# Editing a minibinder against a ribonuclease P protein

The starting design is a 65-residue helical minibinder, modelled against the ribonuclease P protein component from Microbacteriaceae.

Target sequence: MLDRAHRLALPTDFRRIIRRGTKQTSSLVVAYAAPSDRGLSRFGMVTSKAVGNAPTRNRVRRQLRAIAWEVKDNYSADFVIRALPAAAQSSWEELHTDVLRAIRTLGEQLQ

Starting design: QYFYFDEEAERRFEVAVRIYRNAKRRSNGELTDEEEETIFGIRDYFADKGLLEAFLEAAERFYLQ

Folding the sequences together gives this model.
Amino acid sequence: MLDRAHRLALPTDFRRIIRRGTKQTSSLVVAYAAPSDRGLSRFGMVTSKAVGNAPTRNRVRRQLRAIAWEVKDNYSADFVIRALPAAAQSSWEELHTDVLRAIRTLGEQLQ
Amino acid sequence: QYFYFDEEAERRFEVAVRIYRNAKRRSNGELTDEEEETIFGIRDYFADKGLLEAFLEAAERFYLQ
């Protein structure tokens, strides 16, 4: 489980990353990243009703957090991951591969 | 920046502001797990309406006061 130290919570953080960060877009997600101000990576997730109903959005969020947990120590960057509607209909393997690729691309751009 | 929310959106926004302000006073902005789940749902609501950036901007203004 992605622990609290690796989770974005505040509107100031989400706004900074979305407005000033770099962006990668795929068919499943839009990912944003900005340099960390804490010396470790933090992750925030966004869904919407376009992704699905509440159980579906909660499932997608949990999947994204599990992926973030796998790479929480690989970079020192803050990430916001926005799920697109197709994320709810993708297999775990498709979502996992796609999101890891986006995080890697953004993390390497900030190094 | 000024923006307008309908009544339903305004109620959710007020809940979010209350959570953020309480967290600022109590723990310099650290949310509990319950508070985070509530904020996630509120952010999700505004994202669904195409108002995510408007929500974040307004919430930031109140949080920094």

The binder's second helix turns acidic side chains toward the target's Arg4, Arg7, Arg57, Arg61 and Arg65. Its third helix lies across the target's Pro11, Thr12, Phe14 and Arg15, while its first helix and the following loop reach the stretch from Ala9 to Pro11.

All structures and binding effects here are model predictions, so experiments might show something different. Each trial edits one binder residue in the incumbent, the best design up to that point.

## Trial 1: Arg43 to Met

What happens when Arg43, in the second helix, becomes Met?

Result: Predicted affinity decreases, and the starting design remains the incumbent. Both side chains rest against the target's Phe14, but only Arg hydrogen-bonds to the backbone of its Met45. Losing that bond may explain the decline, although neighboring contacts also shift.

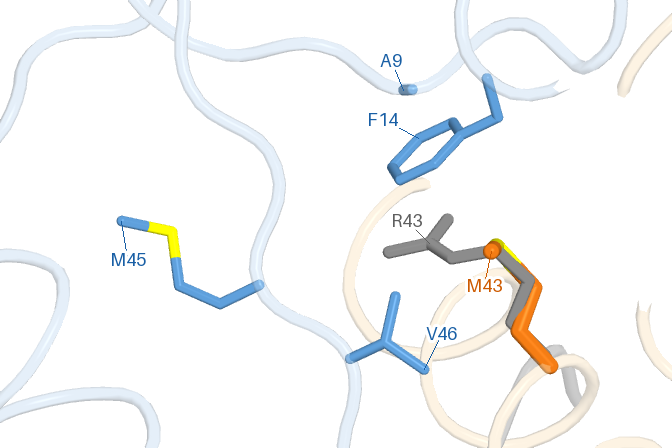
Arg43 to Met near the target's Phe14 and Met45, with the old side chain gray, the new one orange and target residues blue. Throughout, dashed lines are the polar contacts of just the one model drawn; the description keeps to bonds found in a majority of the models.

## Trial 2: Phe40 to Glu

How does the second helix fare with Glu replacing Phe40?

Result: The edit brings a predicted gain and is carried forward. Phe lies against the target's Arg61, whereas Glu forms salt bridges with Arg61 and Arg65. A carboxylate probably suits this basic patch better than a ring does. The binder's Asp44 also pairs with Arg61, while its Glu36 and Glu37 give up their bridges to the patch and its Arg43 loses the bond to the target's Met45.

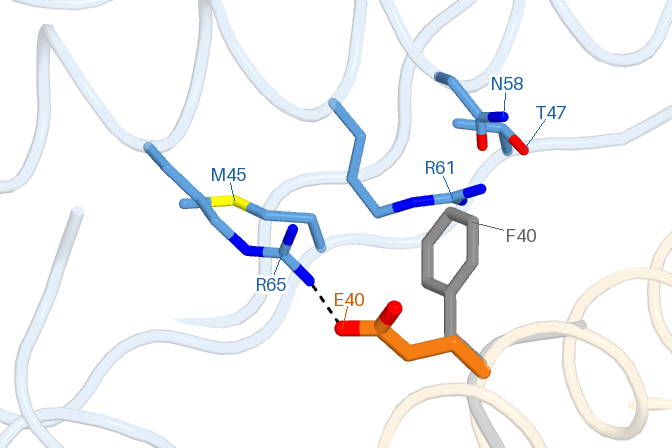
Phe40 to Glu, beside the target's Arg61 and Arg65.

## Trial 3: Leu31 to Pro

What does Pro do in place of the loop residue Leu31?

Result: The design is less likely to bind, by the model, so Leu stays. The backbone hydrogen bond to the target's Arg4 survives, but this position no longer touches its Ala9. The binder's Tyr20 also loses hold of the target's Ala9 and Leu10, suggesting that Leu helps seat this whole corner.

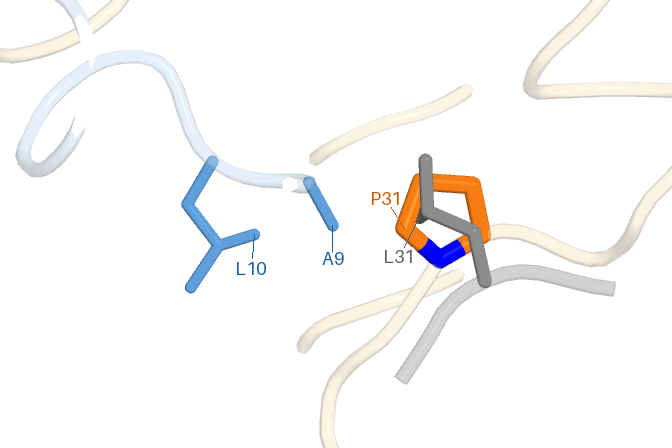
Leu31 to Pro, near the target's Ala9 and Leu10.

## Trial 4: Leu31 to Trp

And if Leu31 becomes Trp?

Result: There is a large predicted loss, and the edit is dropped. Leu fits against the target's Ala9, but with Trp the model cannot place the binder reliably. The ring may be too bulky, though there are no dependable contacts to confirm this.

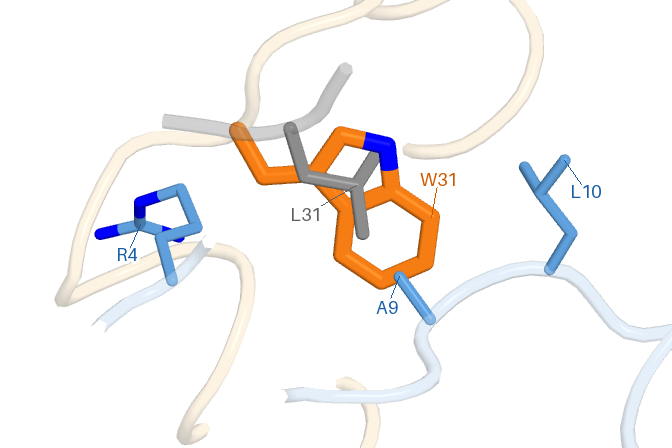
Leu31 to Trp, with the target's Arg4, Ala9 and Leu10.

## Trial 5: Leu52 to Ala

What follows from shortening Leu52, in the third helix, to Ala?

Result: The predicted effect is negative, and the incumbent stands. Leu reaches the target's Val46, while Ala makes no lasting contact. The loss of this hydrophobic fit is a likely cause, and the binder's Asp44 also loses its bond to the backbone of the target's Thr47.

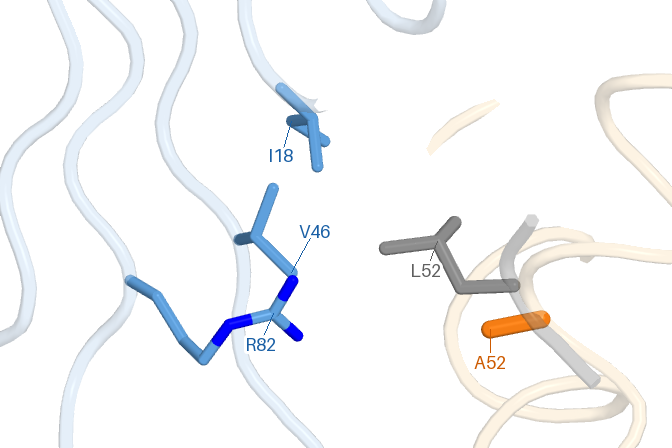
Leu52 to Ala, near the target's Ile18 and Val46.

## Trial 6: Asp33 to Tyr

How does Tyr compare with Asp33, early in the second helix?

Result: The Tyr variant is a poorer predicted binder and is set aside. Asp forms salt bridges with the target's Arg4 and Arg7, which Tyr only grazes. The binder's Leu31 also loses its backbone bond to Arg4. Negative charge appears to matter more here than aromatic surface.

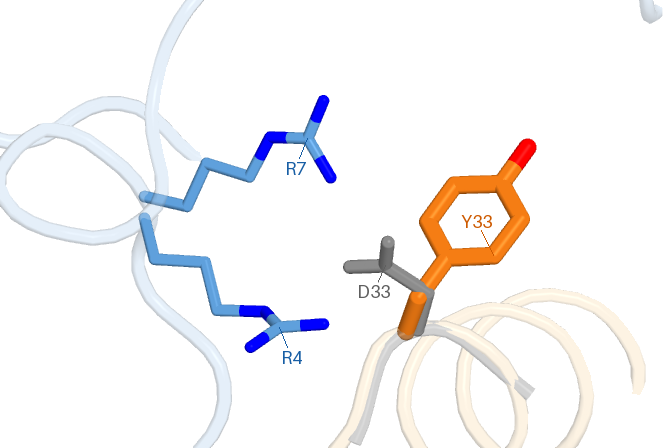
Asp33 to Tyr, facing the target's Arg4 and Arg7.

## Trial 7: Glu53 to His

What is the effect of turning Glu53, in the third helix, into His?

Result: Predicted affinity decreases, so Glu is kept. His sits more fully against the target's Ile18, which Glu just brushes, but the binder's Leu52 comes away from the target's Val46. The new contact may not repay the one lost next door.

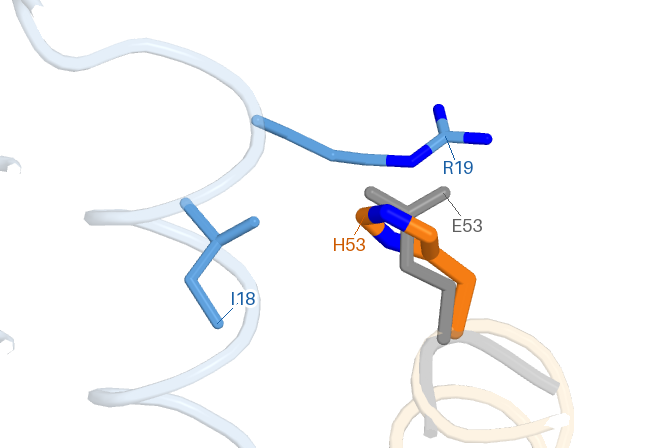
Glu53 to His, near the target's Ile18 and Arg19.

## Trial 8: Asp44 to Leu

What if Asp44, in the second helix, becomes Leu?

Result: The design is far less likely to bind, by the model, and Asp stays. Asp hydrogen-bonds to the side chain and backbone of the target's Thr47 and pairs with its Arg61. Leu touches the target's Thr47, Ser48 and Arg57 but cannot supply those bonds, probably leaving polar groups without partners.

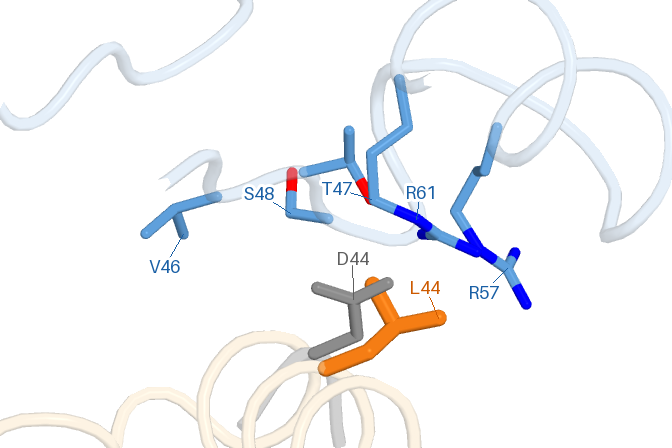
Asp44 to Leu, among the target's Thr47, Ser48, Arg57 and Arg61.

## Trial 9: Arg43 to Met

How does Arg43 to Met fare with Glu40 in the binder?

Result: The predicted effect is positive, and this design becomes the incumbent. Met keeps the contact with the target's Phe14, and the binder's Glu40 settles against the target's Arg61. Unlike in the first trial, Arg43 has no bond to the target's Met45 left to lose. That may be why a neutral, hydrophobic side chain now suits this spot on a basic target.

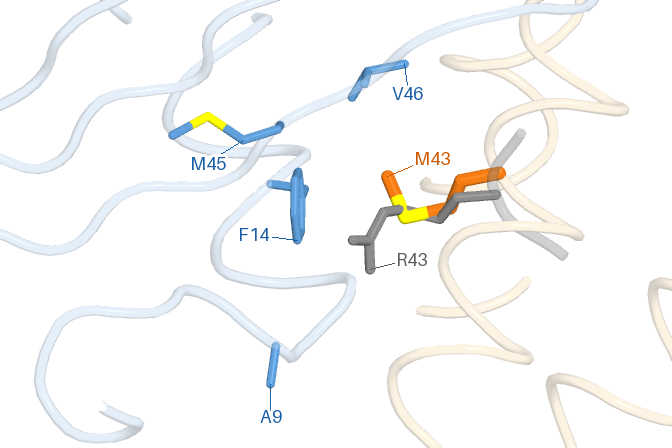
Arg43 to Met, beside the target's Phe14, Met45 and Val46.

## Trial 10: Glu10 to Asn

What comes of exchanging Glu10, in the first helix, for Asn?

Result: Predicted affinity is about the same, and the edit is not adopted. Neither side chain engages the target consistently, which fits the lack of effect.

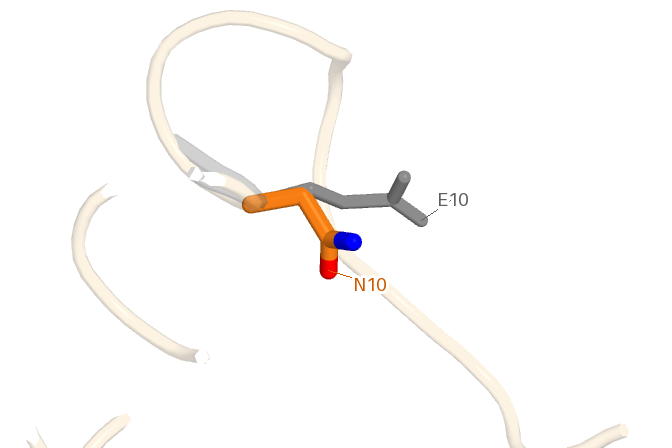
Glu10 to Asn, with no target residue near enough to show.

## Trial 11: Leu31 to Lys

What does Lys do at the loop position held by Leu31?

Result: It makes a much poorer predicted binder, so Leu remains. Lys keeps the backbone bond to the target's Arg4 and trades the snug contact with Ala9 for a hydrogen bond to that residue's backbone. The binder's Tyr20 and Leu64 lose the target's Leu10 and Thr12, respectively. Taken with Pro and Trp, this suggests a need for a hydrophobic side chain of Leu's size and shape.

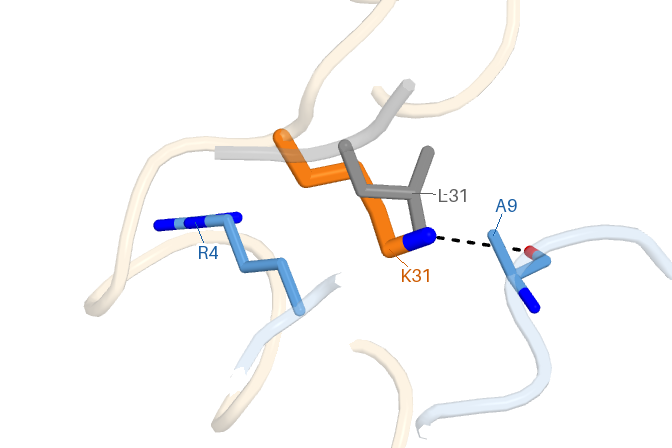
Leu31 to Lys, near the target's Arg4 and Ala9.

## Trial 12: Glu57 to Tyr

How does the third helix respond to Tyr in place of Glu57?

Result: The edit gives a predicted loss and is discarded. Both residues lie along the target's Arg15, but only Glu forms a salt bridge with it. Contact alone apparently cannot replace the charge pairing.

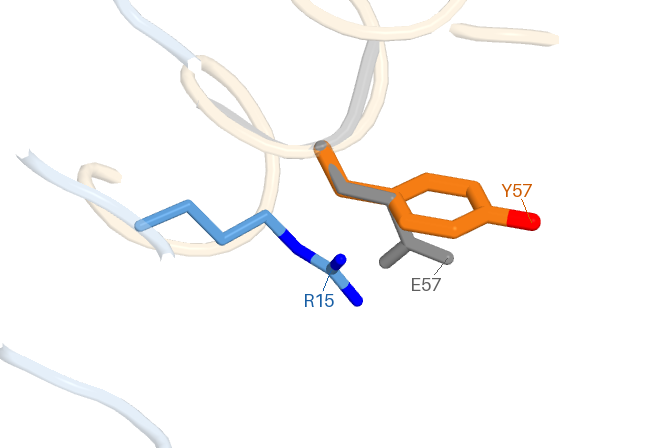
Glu57 to Tyr, next to the target's Arg15.

## Trial 13: Asn28 to Asp

What happens when the loop residue Asn28 becomes Asp?

Result: The predicted effect is neutral, and the incumbent is unchanged. Neither residue holds a contact with the target, so the added charge seems to find no partner.

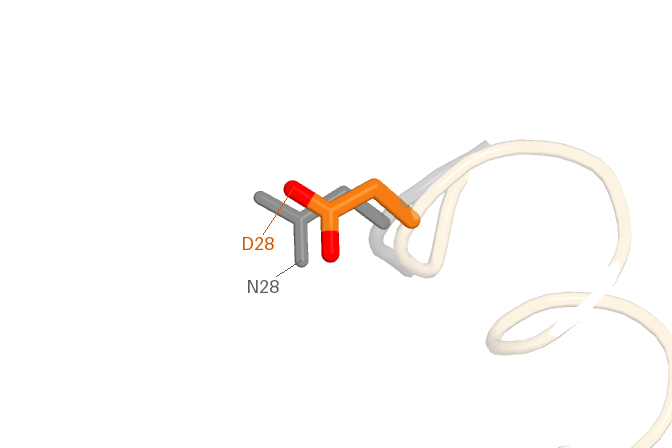
Asn28 to Asp, with no target residue close enough to draw.

## Trial 14: Ala47 to His

What follows when Ala47, in the second helix, grows to His?

Result: Predicted affinity decreases sharply, and Ala is retained. The backbone of Ala hydrogen-bonds to the target's Arg82. His presses against the target's Val46, Ser48 and Arg82 but loses that bond, and the binder's Glu53 leaves the target's Ile18. The ring probably crowds a close approach between the chains.

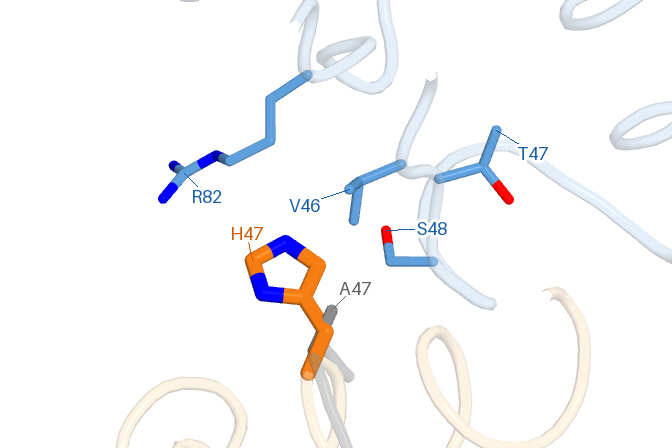
Ala47 to His, among the target's Val46, Ser48 and Arg82.

## Trial 15: Glu60 to Lys

What does reversing the charge of Glu60, in the third helix, with Lys do?

Result: The predicted effect is strongly negative, so Glu stays. Both residues touch the target's Thr12, but Lys puts a positive charge beside its Arg15, where Glu makes a salt bridge. Attraction presumably turns into repulsion.

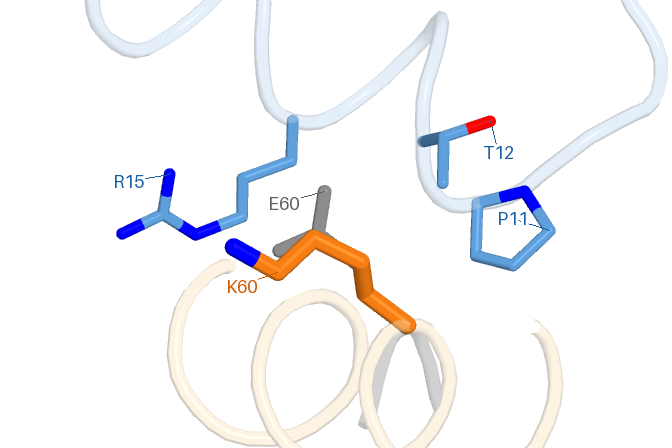
Glu60 to Lys, near the target's Thr12 and Arg15.

## Trial 16: Glu34 to Ala

What if Glu34, in the second helix, is trimmed to Ala?

Result: The design is about as likely to bind, by the model, and the incumbent stands. Unlike its neighbor Asp33, this position has no regular partner on the target with either side chain.

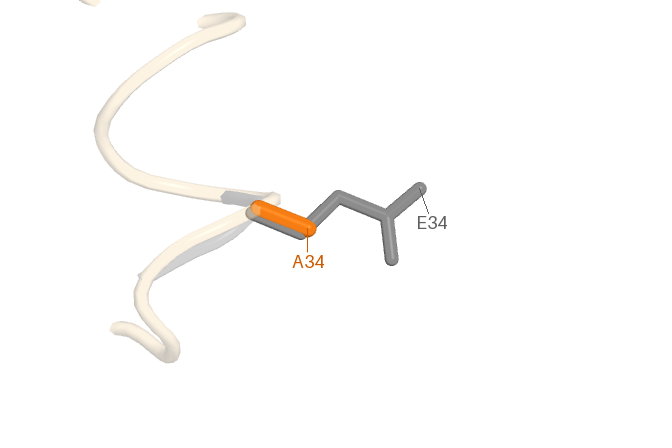
Glu34 to Ala, with no target residue in drawing range.

## The design with Phe40 to Glu and Arg43 to Met

The best design overall comes from trial 9 and carries both edits. It is a far better predicted binder than the start, and its interface is modelled with confidence.

Final design: QYFYFDEEAERRFEVAVRIYRNAKRRSNGELTDEEEETIEGIMDYFADKGLLEAFLEAAERFYLQ

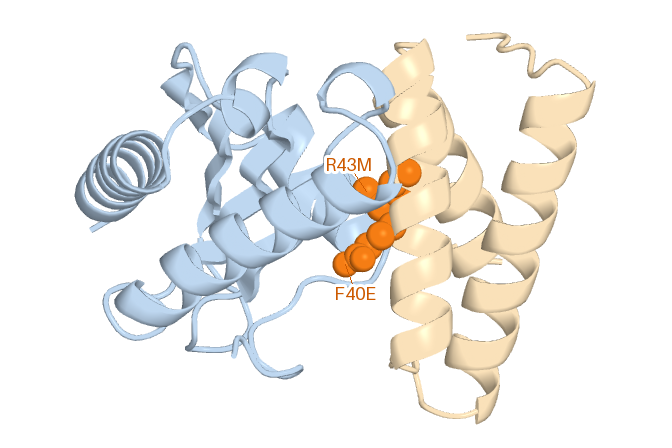
The final complex, with the target pale blue, the binder pale orange and its changed side chains, Glu40 and Met43, as orange spheres.

## What this target wants from a binder

The predictions favor acidic side chains placed directly against the target's arginines. On the binder, these are Asp33 facing Arg4, Glu40 facing Arg61 and Arg65, and Glu57 and Glu60 facing Arg15. The binder's Asp44 combines charge pairing with hydrogen bonds to the target's Thr47. Away from the interface, at binder positions 10, 28 and 34, adding or removing an acid makes little predicted difference.

The model also favors well-fitted nonpolar residues on the binder: Leu31 against the target's Ala9, Leu52 against its Val46 and, once Glu40 is present, Met43 against its Phe14. Binder position 47 appears to need a small residue that lets the backbone reach the target's Arg82.

The predictions argue against positive charge beside the target's Arg15, rings or hydrophobic groups in place of paired acids, and Pro, Trp or Lys at binder position 31. They also caution against His at binder positions 47 and 53, where extra contact comes at the expense of existing interactions.